The target is the ribosome assembly RNA-binding protein YhbY, from Burkholderiales.

Target sequence: MAELSLTPRERRTLAARAHELKPVVLLGAAGLTDMVLREIDRALVAHQLVKVRVPDDDREQRTRIFTTVVEQLSAARVQSIGKTIVLFRPSPESEEKEERGGRSNARPDERLRSAKNRR

Starting binder: MEFFKRRLREFYEENAREFRRLNVPGEMVARLVAFRFIQLIRELRRRARSEEDRRFLREFLREFMEFYRKNRHAPSKDEYLRELRRFFEEFLRR

Here is the predicted structure of the unmutated complex.
Amino acid sequence: MAELSLTPRERRTLAARAHELKPVVLLGAAGLTDMVLREIDRALVAHQLVKVRVPDDDREQRTRIFTTVVEQLSAARVQSIGKTIVLFRPSPESEEKEERGGRSNARPDERLRSAKNRR
Amino acid sequence: MEFFKRRLREFYEENAREFRRLNVPGEMVARLVAFRFIQLIRELRRRARSEEDRRFLREFLREFMEFYRKNRHAPSKDEYLRELRRFFEEFLRR
């Protein structure tokens, strides 16, 4: 598997968007398990831009985990600050839906789910 | 209209040059190029002033997404880039 390569400008734009995010996945004592990888994958499908908490005190281990995740999931690294990593994997279908119908006459609850998911 | 076509041609050329030199999966290229394309269309639509320009951009997005869905599973990156070239050349010739 290969890591997605972002331009410096893309990385900066995504990092700015990530500032307000809360971690949606937290690694536990078992670290990066297959179940955790599936959880991160699901989050990337849903949100494209995902923050993951890696509570390992060892900086080199955190870097290894980041690398493994982006390679395994074909994602891009956006930033790593402290014990938090930020990942991006594009979902063109989700972006198309926002562009074509983000302001459509969809039901209010449906609009809330799709229209407010800006990335 | 020529401004938008130039930006779209530049978009294609830049991405094709970037990925031609890399050994990466075709689906990865397809996904990233499509994401970038939609971002560009969004930017260009904010700048469009005529209905003709808006219609052009709307149709380009629709046809590009049809292209993406049909070709995203191409056997290789090189095959995807060949199809991408054909799509952009044909559409921008209009």

Every statement about binding here comes from a predicted interface, so structures and outcomes alike are computed, not measured.

## Round 1: positions 35 and 69

We begin with two binder mutations, F35→R and R69→M, and predicted affinity falls sharply. F35, on the binder's second helix, lay against the target's F88, P90 and E95, while R69, on the third, formed a salt bridge with target E96. The variant cannot be placed reliably, so we can only infer that losing the ring, the bridge or both is costly.

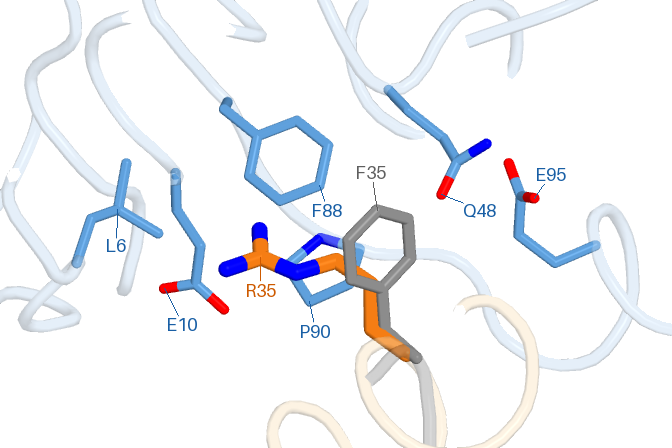
F35→R overlaid on the earlier pose near target F88, P90 and E95, with the old side chain gray, the new one orange and target residues blue. Here and below, any dashes link polar atoms that lie close in one sampled model; some don't hold up in repeat predictions, and the text doesn't count them.

## Round 2: positions 38 and 39

With I38→M and Q39→W, the binder is predicted to bind more weakly than the start, which remains our working design. Methionine reaches target E99 but gives up isoleucine's contact with P92. Tryptophan trades a hydrogen bond to target E95 for glancing contacts, so its large ring seems to find little to rest against.

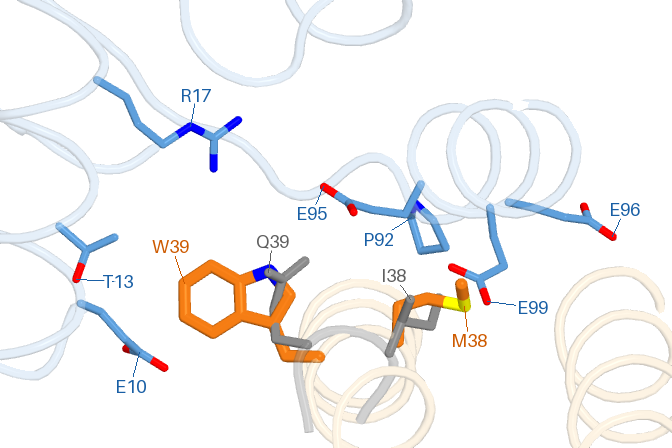
I38→M and Q39→W with target E10, R17, P92, E95 and E99.

## Round 3: positions 32, 36 and 68

Next come L32→F, R36→K and Y68→R, and predicted binding is much weaker. Binder L32 touched the target's L4 and P90, R36 paired with its E10, and Y68 leaned on its P92. No dependable pose emerges. Lysine keeps the charge, which may point toward the other two mutations, but we cannot separate them.

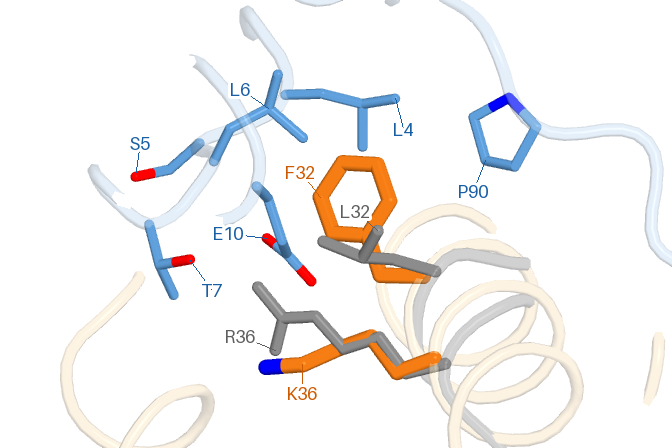
L32→F and R36→K overlaid on the earlier pose, near target L4, E10 and P90.

## Round 4: positions 32, 68 and 69

Now take L32→V, Y68→V and R69→H. Predicted affinity drops steeply, and the binder's placement becomes uncertain. The shorter valines plausibly fall short of target L4, P90 and P92, while histidine, mostly neutral, is a poor substitute in the salt bridge to target E96.

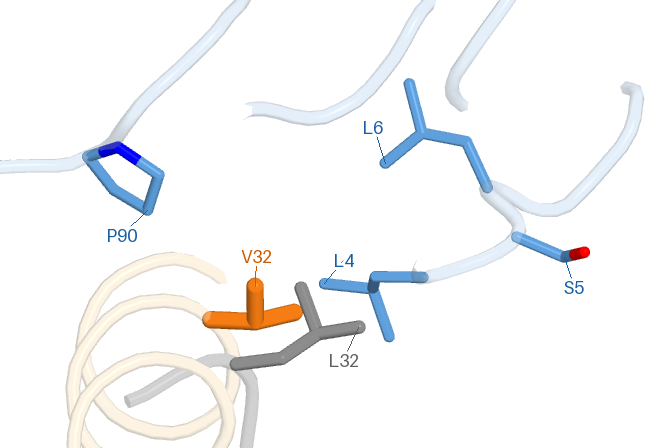
L32→V beside target L4, L6 and P90.

## Round 5: positions 26 and 35

With G26→A and F35→Y, the binder is predicted to bind more tightly, and this becomes the working design. The contacts don't explain why: tyrosine meets the same target F88, P90 and E95, and position 26 has no lasting contact before or after. Alanine may steady the second helix, though either mutation could be responsible.

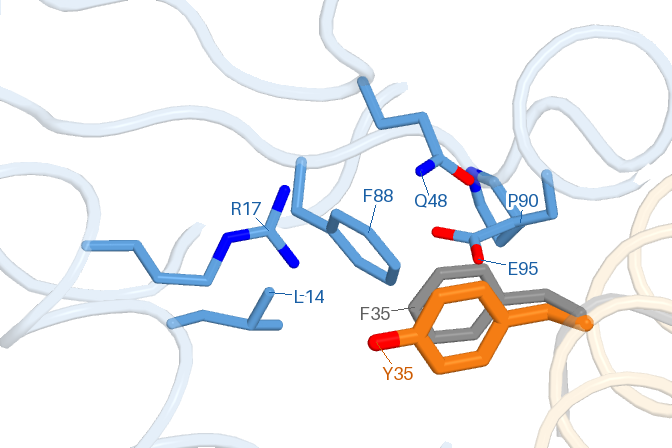
F35→Y among target F88, P90 and E95.

## Round 6: positions 35, 38 and 42

We try Y35→W, I38→M and R42→H, and predicted affinity falls a long way. Tryptophan adds contacts with target E10 and L14, but the binder shifts and position 38 loses target P92. Histidine only grazes target E99, where arginine bridged to both E95 and E99. The extra aromatic surface apparently cannot make up for these losses.

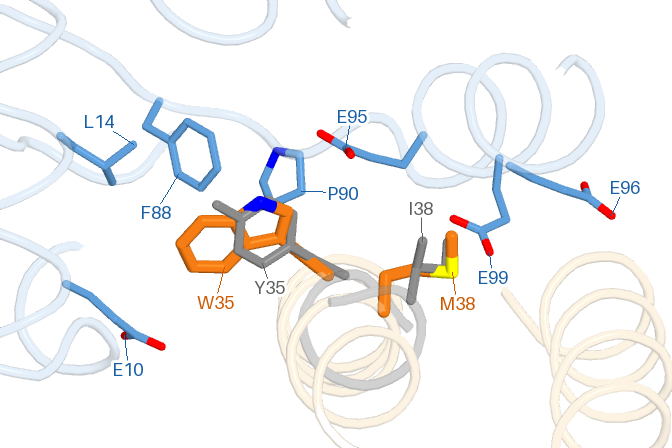
Y35→W and I38→M with target E10, L14, F88, E95 and E96.

## Round 7: positions 32 and 42

The pair L32→T and R42→Y is predicted to bind far more weakly, with no trustworthy arrangement of the complex. Threonine offers less nonpolar surface to target L4 than leucine did. Tyrosine has no positive charge for target E95 and E99, so both mutations may contribute.

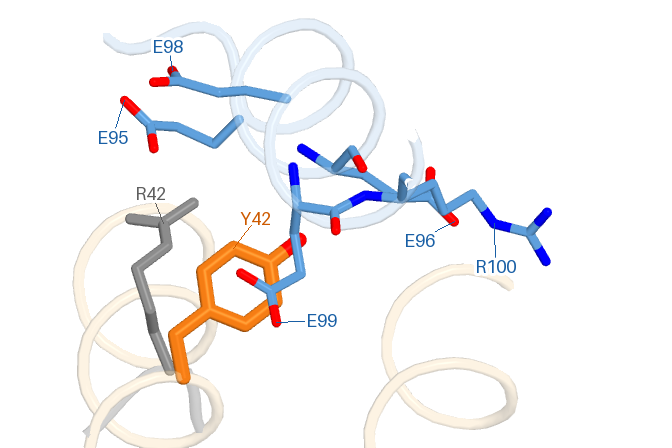
R42→Y overlaid on the earlier pose, near target E95 and E99.

## Round 8: positions 31, 35 and 38

Here the mutations are R31→M, Y35→L and I38→H, and predicted affinity plunges. Together, the original residues covered the target's loop at P90 and P92, with binder R31 hydrogen bonding to the P90 backbone. Changing all three may strip too much from that patch, although the new pose is too uncertain to tell.

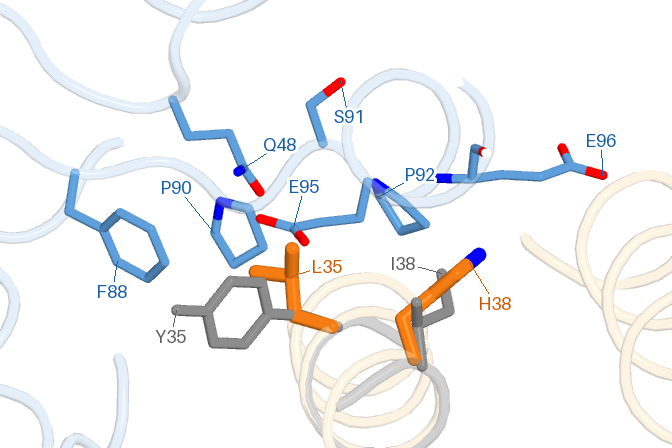
Y35→L and I38→H overlaid on the earlier pose, near target F88, P90 and P92.

## Round 9: positions 28, 36 and 45

After M28→I, R36→N and R45→V, predicted binding weakens greatly and the binder finds no clear seat. Its M28 touched target L4, and the arginines formed salt bridges with target E10 and E99. Neutral replacements cannot keep those bridges, which is one likely cost.

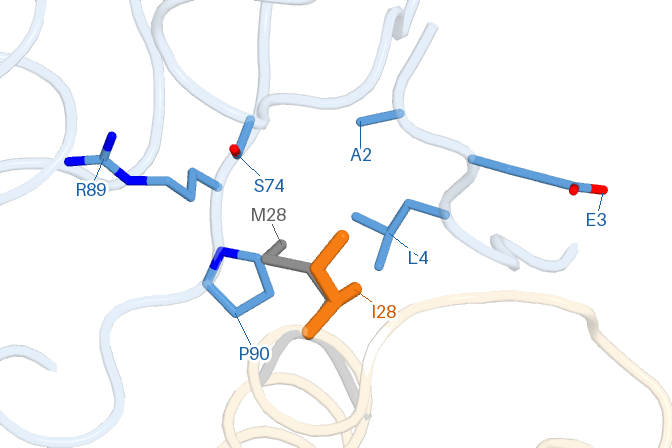
M28→I overlaid on the earlier pose, near target L4, S74 and R89.

## Round 10: positions 35 and 38

What about Y35→Q and I38→N? Predicted affinity is far lower, and the pose is unresolved. A ring and a branched hydrocarbon both become polar amides, which presumably suit the nonpolar faces of target F88, P90 and P92 less well.

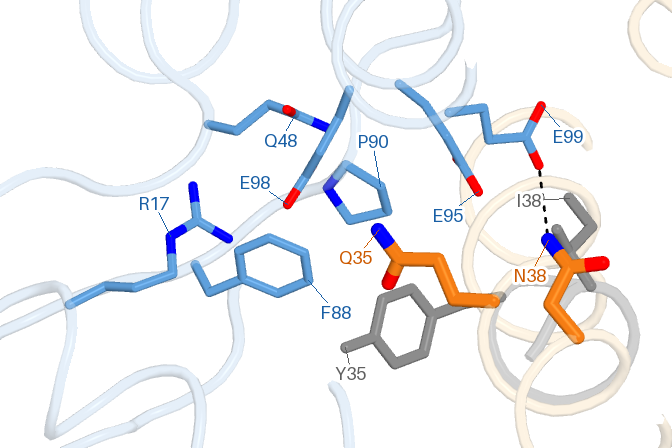
Y35→Q and I38→N with target F88, P90 and E95.

## Round 11: positions 36 and 39

We turn to R36→Q and Q39→R. Predicted affinity rises, and both join the working design. Position 36 gives up its salt bridge to target E10; glutamine instead touches the target's M1 and A2 and hydrogen bonds to S74 and the A2 backbone. Binder R39 turns a hydrogen bond with target E95 into a salt bridge, lies against L4, and bonds to the backbones of A2 and S74.

The whole binder shifts, too. Its F19, N23 and V24 now reach target M1, D34 and R38, respectively, while its M28 and L32 leave target L4 and its Y35 leaves target F88. The gain may reflect this new seating as much as either side chain.

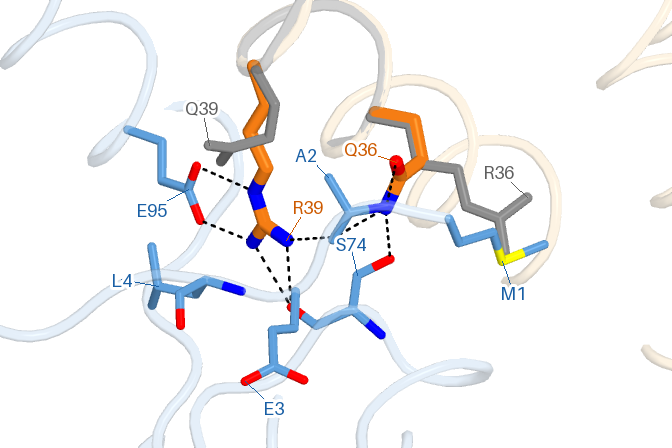
R36→Q and Q39→R near target M1, A2, S74 and E95, with the old binder overlaid on the new pose.

## Round 12: positions 19, 35 and 58

With F19→L, Y35→L and R58→E, the binder is predicted to bind more tightly, and we carry all three forward. Its L19 keeps contact with target M1. Its L35 stays against target S74, R89 and P92 but loses tyrosine's hydrogen bonds, and position 58 has no persistent contact either way.

Elsewhere, binder E18 and L32 pick up target M1, while R39 loses its bridge to target E95. This mixed exchange offers no clear cause. Notice that Y35→L also appeared in round 8, with different companions and a different starting pose.

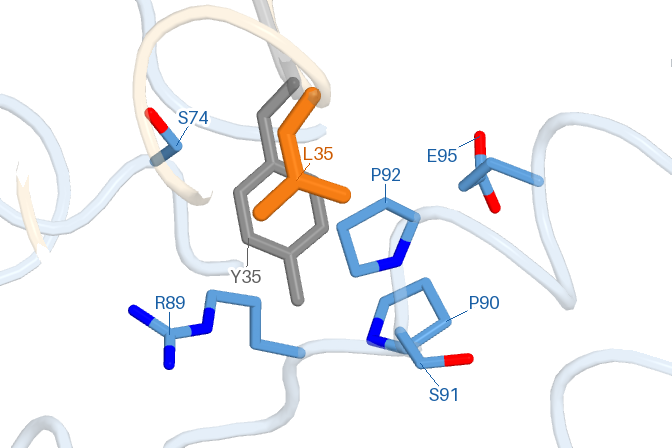
Y35→L beside target S74, R89, P90 and P92.

## Round 13: positions 18 and 22

Next are E18→S and L22→F, and predicted affinity falls. Phenylalanine settles against target Q72, which leucine only brushed, but the short serine loses glutamate's hydrogen bond to the target's M1 backbone. That bond may be worth more than the added packing.

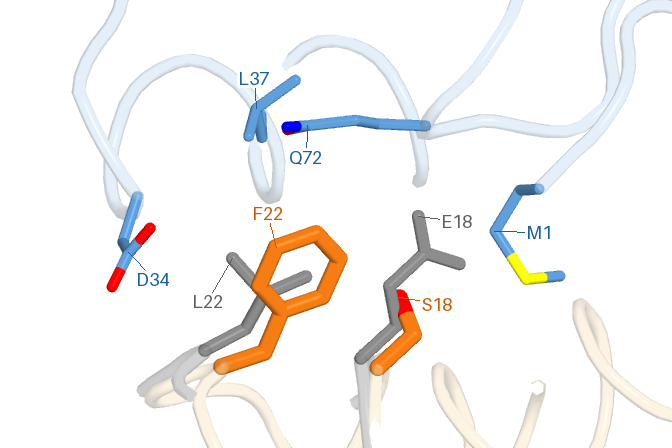
E18→S and L22→F with target M1, D34, L37 and Q72.

## Round 14: positions 32, 38 and 45

The combination L32→D, I38→K and R45→V is predicted to bind much more weakly and yields no reliable pose. Charges replace the hydrocarbons that met target M1 and L73 at one site and P92 at another, and burying charge is generally expensive. Valine also cannot reproduce arginine's salt bridge and hydrogen bond to target E99.

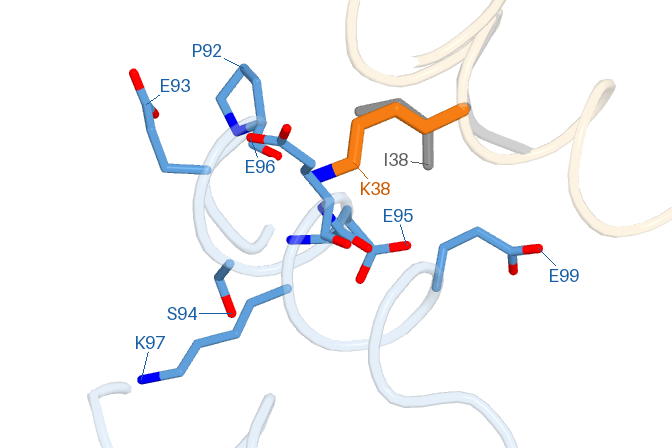
I38→K overlaid on the earlier pose, near target P92, E95 and E96.

## Round 15: positions 18, 32 and 65

With E18→A, L32→Y and M65→R, predicted affinity drops heavily, leaving the placement in doubt. Alanine cannot keep the hydrogen bond to target M1, and tyrosine may be too bulky beside target M1 and L73. Arginine might suit target E96, which methionine touched, but any such benefit is hidden.

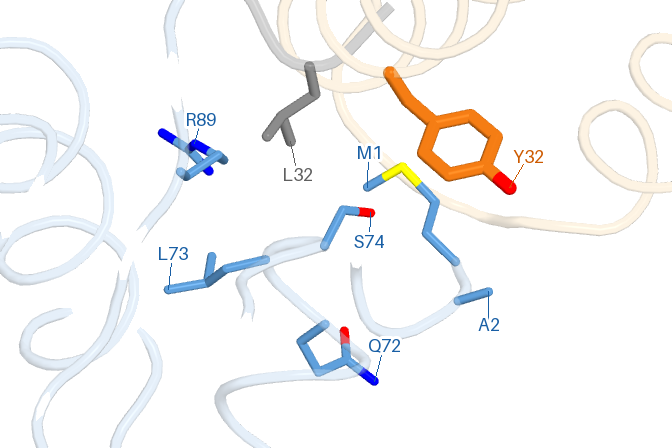
L32→Y among target M1, L73 and S74.

## Round 16: positions 25 and 62

Now we try P25→W and R62→E, and predicted binding is far weaker. Glutamate removes a likely repulsion from target R100, and tryptophan still meets target R38. Yet despite some gains elsewhere, binder N23, V24 and M28 lose their respective contacts with target D34, R38 and L37. Perhaps the rigid proline holds this binder loop in shape.

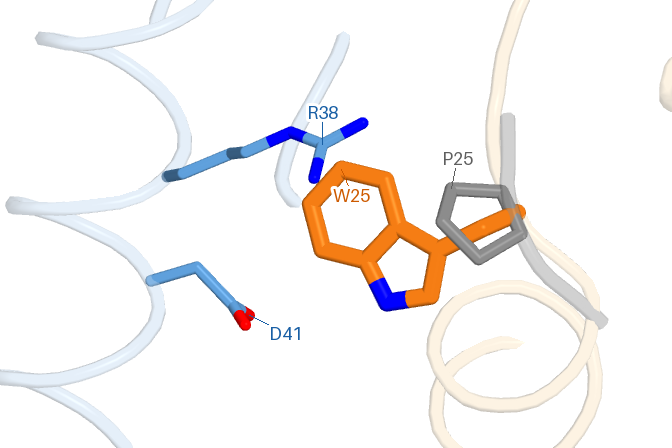
P25→W near target R38 and D41, with the old binder overlaid on the new pose.

## Round 17: positions 32 and 65

L32→K and M65→H bring a large fall in predicted affinity. Without a credible pose, we reason from the old contacts: lysine puts a charge beside the target's nonpolar M1 and L73, and histidine may fit against target E96 less readily than flexible methionine.

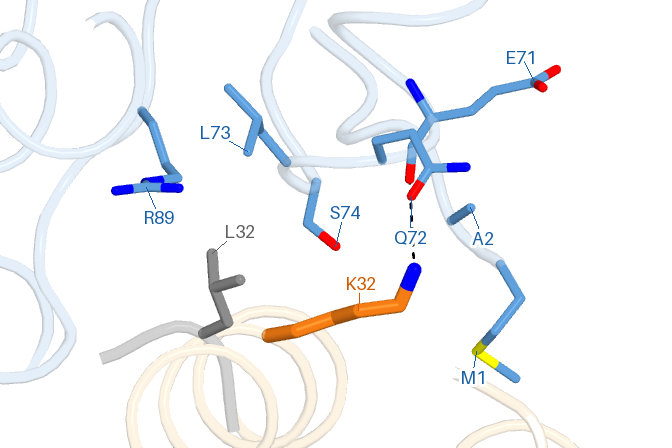
L32→K beside target M1, Q72 and L73.

## Round 18: positions 31 and 35

Given R31→T and L35→D, the binder is predicted to bind much more weakly. Threonine keeps target P92 but loses V45 and the salt bridge to D41. Aspartate gains a bridge to target R89 while surrendering leucine's packing, and binder R39 no longer rests against target S74. The new charge pair seems insufficient compensation.

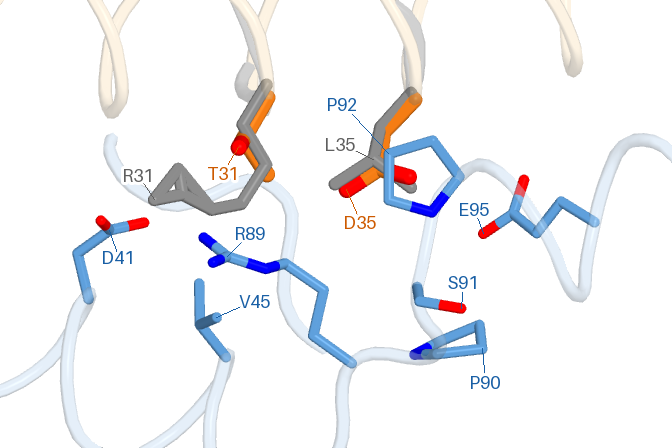
R31→T and L35→D with target D41, V45, R89 and P92.

## Round 19: positions 42 and 65

With R42→N and M65→Y, predicted affinity falls. Tyrosine retains contact with target E96, and binder R72 gains a bridge to target E93. Asparagine, however, loses the bridges to target E95 and E99, and neighboring binder residues I38 and R45 also shed contacts. The missing arginine is the likelier cause, though it is not tested alone.

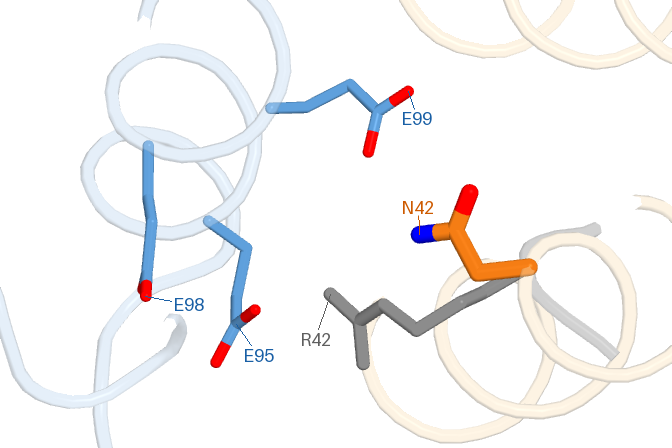
R42→N near target E95, E98 and E99.

## What the predictions favor

The best design is the one from round 12, predicted to bind far more tightly than the start. It carries F19→L, G26→A, F35→L, R36→Q, Q39→R and R58→E.

Final binder: MEFFKRRLREFYEENARELRRLNVPAEMVARLVALQFIRLIRELRRRARSEEDRRFLEEFLREFMEFYRKNRHAPSKDEYLRELRRFFEEFLRR

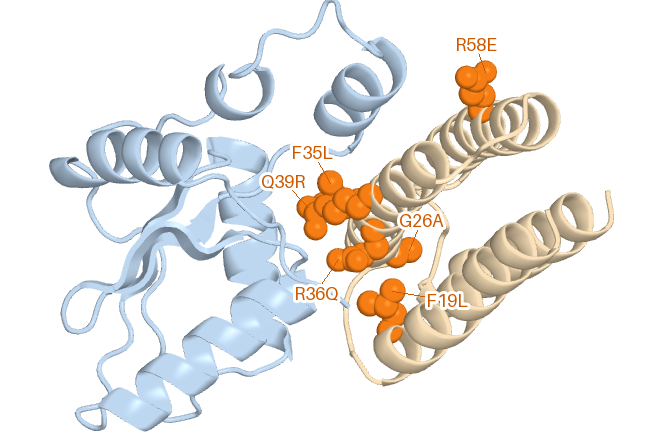
The final complex, with the target pale blue, the binder pale orange and side chains that differ from the start as orange spheres.

The binder's second helix carries most of the interface, and the predictions favor medium-sized nonpolar residues at its center: L32 against target M1 and L73, and L35 and I38 around target P92. Every replacement of L32 or I38 comes with weaker predicted binding, although always alongside other mutations.

Around that center, they favor binder R31 facing target D41, and R42 and R45 facing the target's acidic helix at E95 and E99. The binder pair Q36 and R39 supplies hydrogen bonds around target A2 and S74. At the edge, binder E18 and L19 hold target M1, while the loop from N23 to P25 meets target D34 and R38.

Since these lessons come from combined mutations, they apply best as a pattern. The predictions favor keeping the loop proline and the hydrogen bonds, avoiding charged or small polar residues at binder positions 32, 35 and 38, avoiding rings at 32, and leaving the arginines that face the target's acidic residues in place.